Biochemist: What surface does the binder cover on our target, the polymerase beta nucleotidyltransferase domain-containing protein from Runella?

Structural biologist: The site spans parts of several helices, a strand and the neighbouring loops. All the structures and effects we discuss are computed predictions, judged at the interface rather than measured.

Biochemist: The target sequence is: MVSSFAFFDEIKNYLRQQRVTKAALFGSFARGEQHEFSDIDLAIEKEGMTFFELLQMEEDLEKLTQRKIDIVEFSAIKPSIRPYIIKDLIRLV

The starting binder, our lead for now, is: MSEREIERELREYFRRRFGGDLDALRALASLSSEEREEKLNKLYRHFFFGSDPDEAARHSKLFFRLAFEVIEELLQ

Predicted complex (target, then binder):
């Protein structure tokens, strides 16, 4: 289960509205190791996403959560590190 | 990968990423140089995500130089 932070439901709703097809937490929030000021690490997949859409999405989510957001695309994750990232994922979308 | 191969890959990447929305590109180009670099640093992180850190660092100067060159090219 994801953390008890209320903003995760808001993140899920935002990502669905933006037509994100797959999204998951990774990093400290996925491992339950987060602190009060921890960044939120998201892996996402969205067909046809431009650089400018990615920047807007990070900005919107930072306003929504009041935390720094690091978004990576699943397609940009190199095969050599993909198993390391995937083992701790918590699916949001 | 040789520097020539990386340079070709980056130019092609930037043309794809910047060429689909010229209004947004003009807006990016109109930012202060500090803000523009901040935004481009996000693209650098995304392009090299999962790459060998030493390789990413070796090409960071080339990355930013080529980003600016392609932005200028597209806005001419």
């Amino acid at each position: 289960m994801v953390s008890s932070f209320a903003f995760f439901d808001e993140i899920k709703n935002y990502l669905r509205q933006q037509r994100v097809t797959k999204a998951a937490l990774f990093g400290s929030f996925a491992r339950g190791e987060q602190h009060e000021f921890s960044d939120i690490d998201l892996a996402i997949e969205k067909e046809g996403m431009t650089f400018f859409e990615l920047l807007q999405m990070e900005e919107d989510l930072e306003k929504l959560t009041q935390r720094k957001i690091d978004i990576v695309e699943f397609s940009a994750i190199k095969p050599s590190i993909r198993p390391y990232i995937i083992k701790d994922l918590i699916r949001l979308v | 990968m040789s520097e020539r191969e990386i340079e070709r890959e980056l130019r092609e990447y930037f043309r794809r990423r910047f060429g689909g929305d010229l209004d947004a590109l003009r807006a990016l180009a109109s930012l202060s140089s500090e803000e523009r670099e901040e935004k481009l640093n996000k693209l650098y992180r995304h392009f090299f995500f999962g790459s060998d850190p030493d390789e990413a660092a070796r090409h960071s100067k080339l990355f930013f130089r080529l980003a600016f060159e392609v932005i200028e090219e597209l806005l001419q």

Can the A24I mutant, changed in binder helix 2, out-bind it?

Structural biologist: No, it is predicted to fall short. Neither design settles into a reliable position on the target, so contacts cannot explain why the bulkier side chain fares worse.

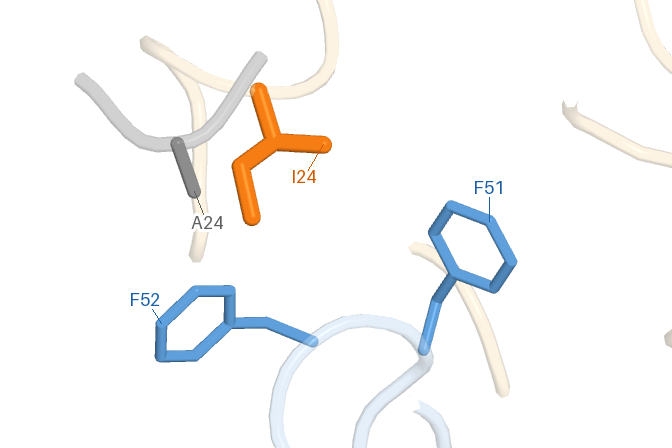
A24I near target Phe51 and Phe52, with the old side chain gray, the new one orange and target residues blue. Only one of the repeated predictions is pictured each time, with dashes for its possible hydrogen bonds; the text follows the consensus of the predictions, so the two can differ.

Biochemist: Would K39R/H46E, in helix 3, bind more weakly or more strongly?

Structural biologist: Probably neither; the predictions are roughly equal. Placement remains uncertain, so we learn little about either position and keep the starting design.

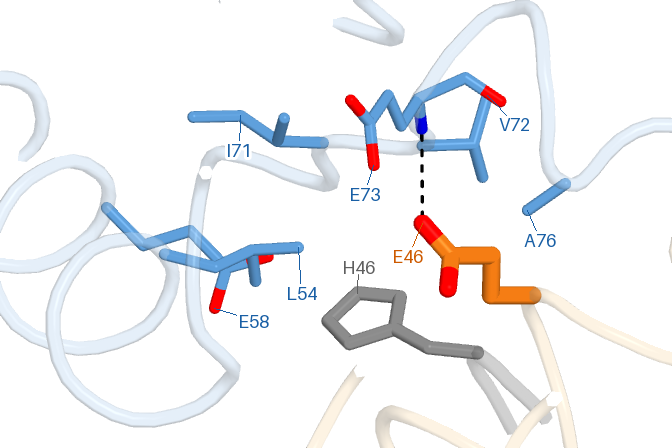
H46E with target Leu54, Glu58, Ile71 and Glu73.

Biochemist: Does G20E/L28F/S33E show enhanced affinity?

Structural biologist: Yes, predicted affinity is enhanced, and a definite binding arrangement appears. Glu20 in helix 1 lies against target Thr50 and hydrogen-bonds to the Phe51 backbone, while Phe28 in helix 2 meets target Phe52. Glu33 in helix 3 makes no consistent contact. We cannot divide the credit, and all three carry forward in the current lead.

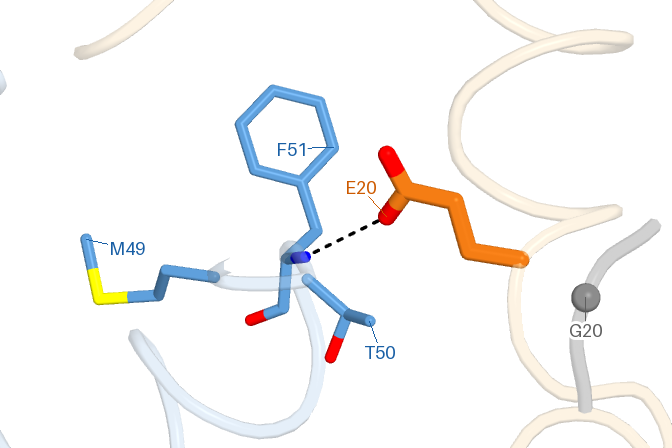
G20E beside target Met49, Thr50 and Phe51.

Biochemist: Is H46Q an upgrade?

Structural biologist: No, more of a sidegrade in the predictions. Binder His46 touches target Leu54 and hydrogen-bonds to Glu58 and the Ile71 backbone. Glutamine keeps only the backbone bond, perhaps the part that matters most. Histidine stays for now.

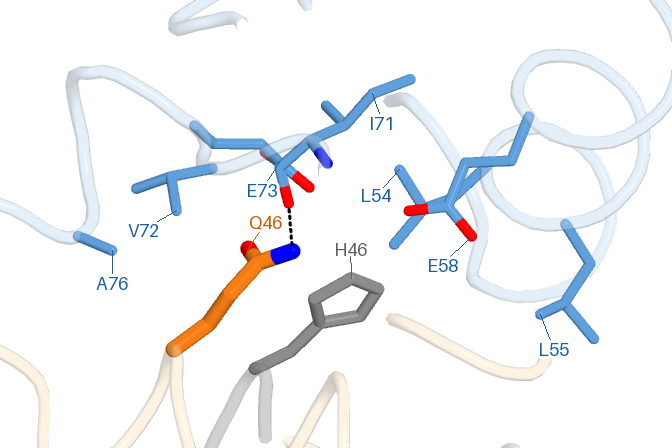
H46Q with target Leu54, Glu58 and Ile71.

Biochemist: Does R17M, in helix 1, bring about stronger binding?

Structural biologist: No, predicted binding matches the current lead, which stands. Arg17 touches target Phe51 and forms a salt bridge with Glu73. Methionine gives up that bridge but contacts Thr50 and Phe51, with a backbone hydrogen bond to the latter. The salt bridge appears replaceable.

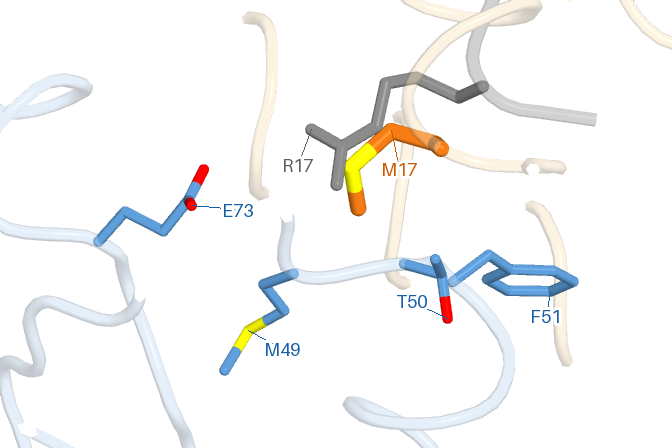
R17M near target Thr50, Phe51 and Glu73.

Biochemist: Can K42V/H46Q out-bind the current lead?

Structural biologist: Yes, it is predicted to, and both substitutions are kept. Lys42 touches target Leu55 and pairs with Glu58 and Glu62; valine trades those salt bridges for nonpolar contact with Phe51 as well as Leu55. Gln46 now lies along target Val72 and Glu73, bonding to the Glu73 backbone. Since H46Q alone ties, valine probably makes the difference, alone or in partnership with glutamine.

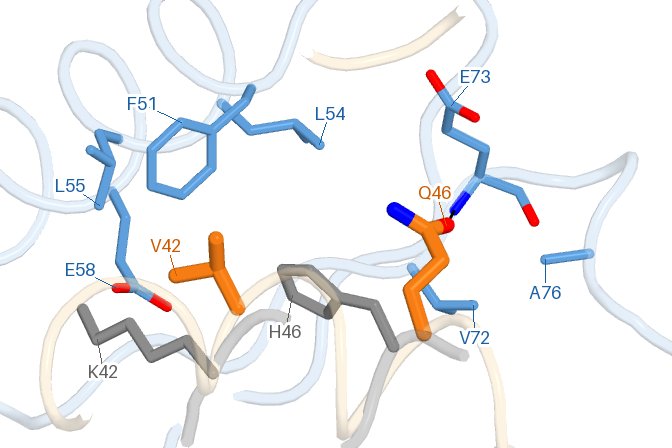
K42V/H46Q with target Phe51, Leu55, Val72 and Glu73.

Biochemist: Would L43F, next along helix 3, bind more weakly or more strongly?

Structural biologist: More weakly, the prediction says. Leucine rests against target Phe51, and phenylalanine reaches Leu55 too, but binder Arg17 loses its hydrogen bonds to the target backbone and Leu40 leaves Phe51. The ring may crowd its neighbours.

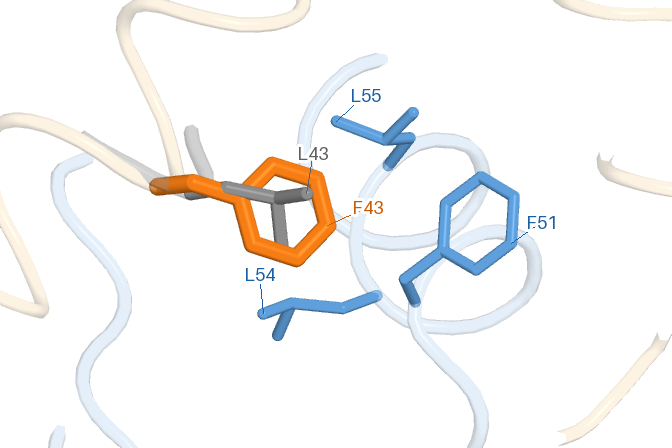
L43F beside target Phe51, Leu54 and Leu55.

Biochemist: Does R17L/L43N/F49L show enhanced affinity?

Structural biologist: No, predicted affinity is greatly diminished, and the binder can no longer be placed reliably. In the current lead, Arg17 pairs with target Glu73, Leu43 meets Phe51, and the loop residue Phe49 nestles among target Phe26, Val72, Ile77, Ile81 and Ile85. Shrinking that anchor or making position 43 polar could each be costly, but their effects are inseparable here.

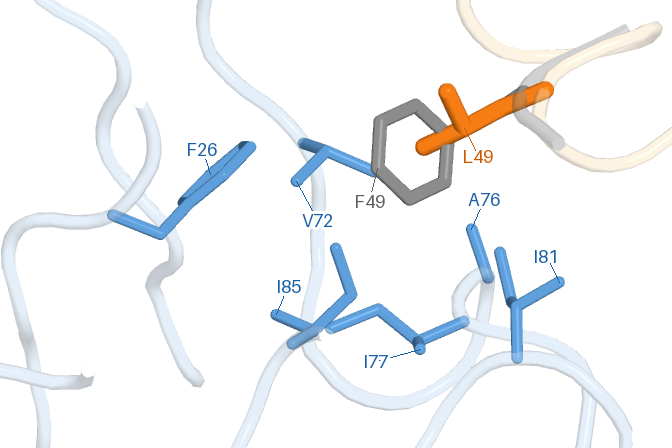
F49L overlaid on the earlier design's pose, among target Phe26, Val72, Ile77, Ile81 and Ile85.

Biochemist: Is D21E, in the loop after helix 1, an upgrade?

Structural biologist: No, a predicted sidegrade, so aspartate stays. It only grazes target Phe52, whereas the longer glutamate lies against it. Bringing an acidic side chain closer to that ring apparently adds little.

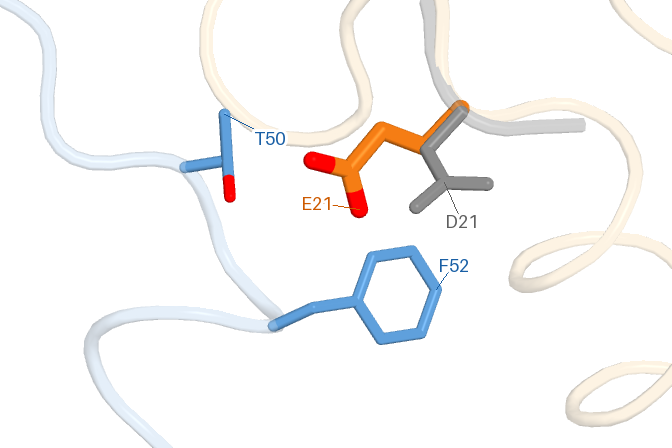
D21E near target Thr50 and Phe52.

Biochemist: Does L40I/V42H/R45Y bring about stronger binding?

Structural biologist: No, predicted binding weakens sharply, leaving no dependable placement. In the current lead's helix 3, Leu40 and Val42 contact target Phe51, while Arg45 forms salt bridges with Glu58 and Asp70. Tyrosine cannot supply that charge, and histidine brings polarity to an oily patch, though no single substitution can be blamed.

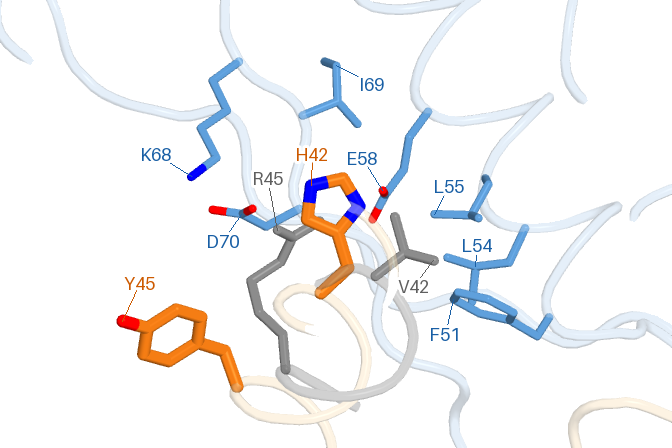
V42H and R45Y with target Phe51, Leu55, Glu58 and Asp70.

Biochemist: Can R17E out-bind the current lead?

Structural biologist: No, it falls short in the prediction. Arginine's salt bridge to target Glu73 and its backbone bonds with Met49 and Phe51 vanish, and glutamate merely brushes Phe51 and Phe52. Since neutral methionine is tolerated in an earlier lead, the trouble may be negative charge near Glu73.

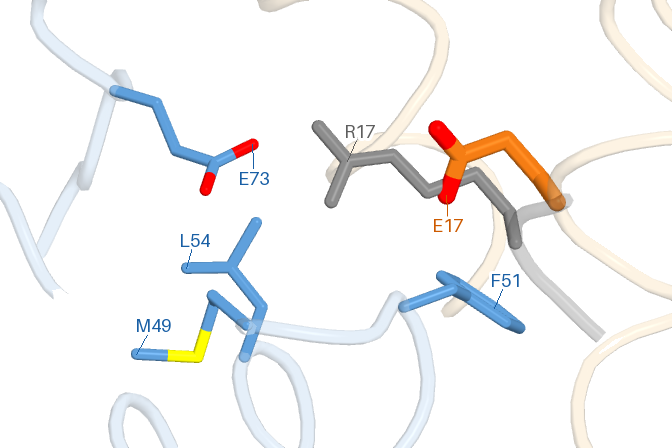
R17E near target Met49, Phe51 and Glu73.

Biochemist: Would F18L, in helix 1, bind more weakly or more strongly?

Structural biologist: More strongly, by prediction, and it becomes the current lead. Both side chains contact target Phe51. With leucine, binder Glu20 regains its hold on Thr50 and the Phe51 backbone, and Asp21 reaches Phe52, though Arg17 loses its backbone bonds. The smaller hydrophobe may let this region seat better.

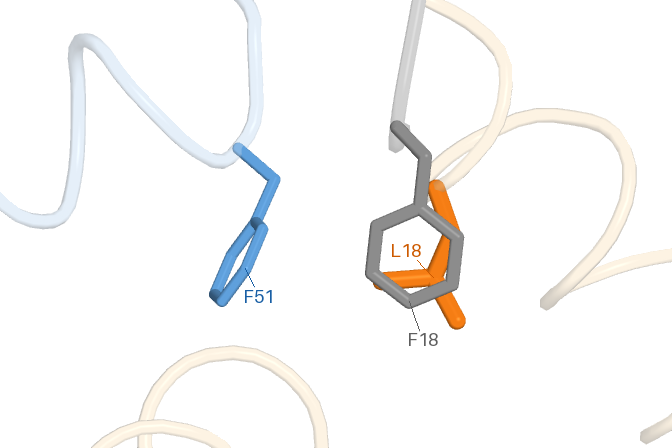
F18L against target Phe51.

Biochemist: Does L18S show enhanced affinity?

Structural biologist: No, computed affinity is much diminished. Serine makes no lasting target contact, and binder Tyr13, Phe14 and Glu20 meet target Phe51 instead, suggesting a shifted fit. Position 18 seems to need a nonpolar side chain long enough to reach that ring.

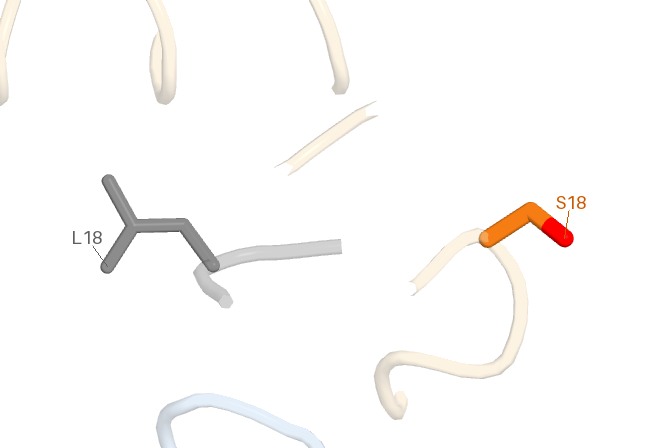
L18S, with the old binder overlaid on the new pose and no target residue near enough to draw.

Biochemist: Is E20A/Q46E an upgrade?

Structural biologist: No, a large predicted downgrade. Ala20 hardly reaches target Thr50 and loses the hydrogen bond to Phe51. Glu46 keeps the bond to the Glu73 backbone but drops the one to Ile71, and puts its negative charge near Glu73's own. Either substitution could be responsible.

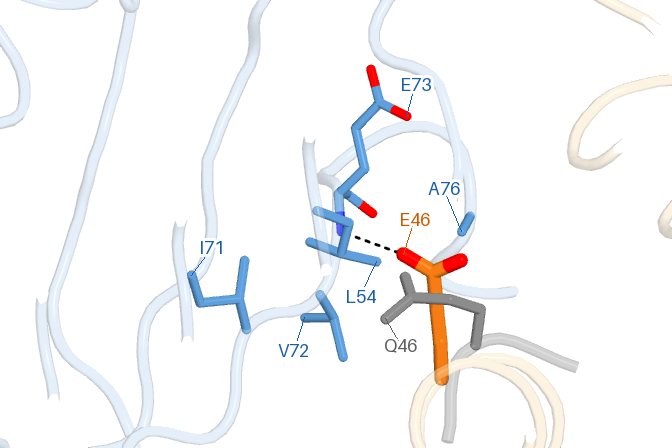
Q46E with target Ile71, Val72, Glu73 and Ala76.

Biochemist: Does F28L/V42W bring about stronger binding?

Structural biologist: No, modelled binding weakens greatly. Phe28 spans target Phe51, Phe52 and Leu55, while leucine reaches only Phe52. Trp42 touches Phe51, Leu54 and Leu55, as valine does, but binder Gln46 and Phe49 lose hydrogen bonds to target Glu73 and Lys78. Lost coverage and excess bulk may both contribute.

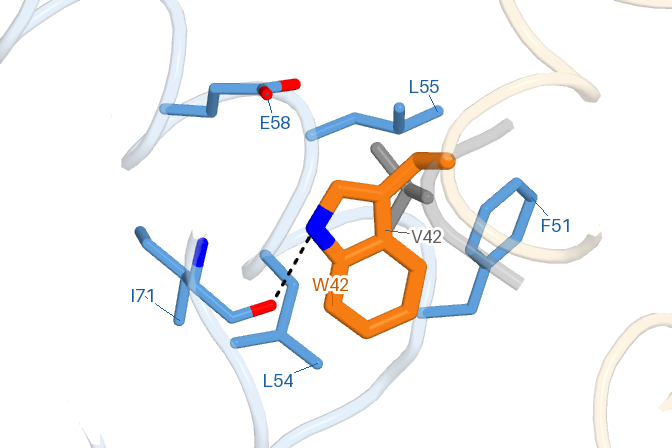
V42W against target Phe51, Leu54 and Leu55.

Biochemist: Can F28M/Q46E out-bind the current lead?

Structural biologist: No, it is predicted to fall far short. Met28 keeps target Phe51 and Phe52 but misses Leu55. Glu46 touches Ala76, loses both of glutamine's backbone bonds and again sits near Glu73. Two poor mutants share Q46E, which suggests charge repulsion, but neither isolates it.

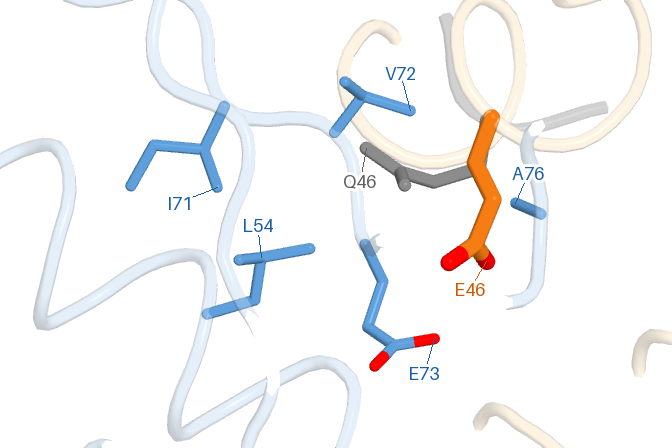
Q46E near target Ile71, Glu73 and Ala76.

Biochemist: Would Y44H, in helix 3, bind more weakly or more strongly?

Structural biologist: More strongly, the prediction indicates, so it becomes the current lead. Neither tyrosine nor histidine touches the target consistently, and the contacts leave this gain unexplained.

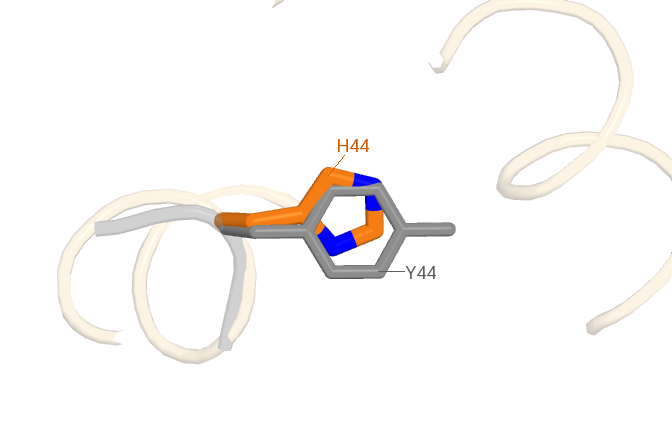
Y44H, with no target residue near enough to draw.

Biochemist: Does L25V, in helix 2, show enhanced affinity?

Structural biologist: No, predicted affinity is diminished. Both side chains contact target Phe52, but with valine, binder Glu20 and Asp21 lose their contacts while Arg17 regains backbone bonds. The shorter, branched side chain may alter how this region sits.

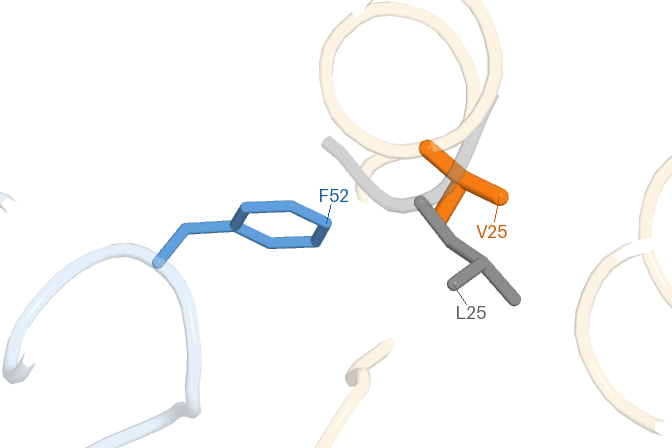
L25V beside target Phe52.

Biochemist: Which design comes out best overall?

Structural biologist: The one carrying F18L/G20E/L28F/S33E/K42V/Y44H/H46Q. It has a confidently modelled interface and far better predicted binding than the start.

Its sequence is: MSEREIERELREYFRRRLGEDLDALRAFASLSEEEREEKLNVLHRQFFFGSDPDEAARHSKLFFRLAFEVIEELLQ

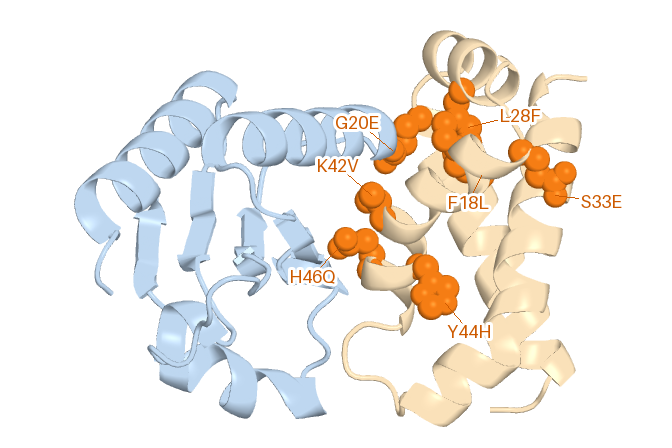
The final complex, with the target pale blue, the binder pale orange and side chains that differ from the start as orange spheres.

Biochemist: So what does this target want from a binder?

Structural biologist: The predictions favor well-fitted nonpolar cover for target Phe51, Phe52, Leu54 and Leu55. The binder supplies it with leucines at 18, 25 and 43, phenylalanine at 28 and a compact valine at 42. Binder Phe49 provides a second, aromatic anchor in the hydrophobic patch around target Phe26, Val72 and Ile81.

Around these, the favored design uses Glu20 and neutral Gln46 to hydrogen-bond to the target backbone. Positive Arg45 pairs with target Glu58 and Asp70, and Lys39 with Glu59, while position 17 accepts arginine or methionine. Histidine is preferred to tyrosine at 44, for unclear reasons.

The predictions disfavor serine at 18, valine at 25, phenylalanine at 43 and glutamate at 17. Less certainly, because those substitutions come in combinations, they argue against glutamate at 46, bulky rings at 42, losing the charge at 45, and giving up phenylalanine at 28 or 49.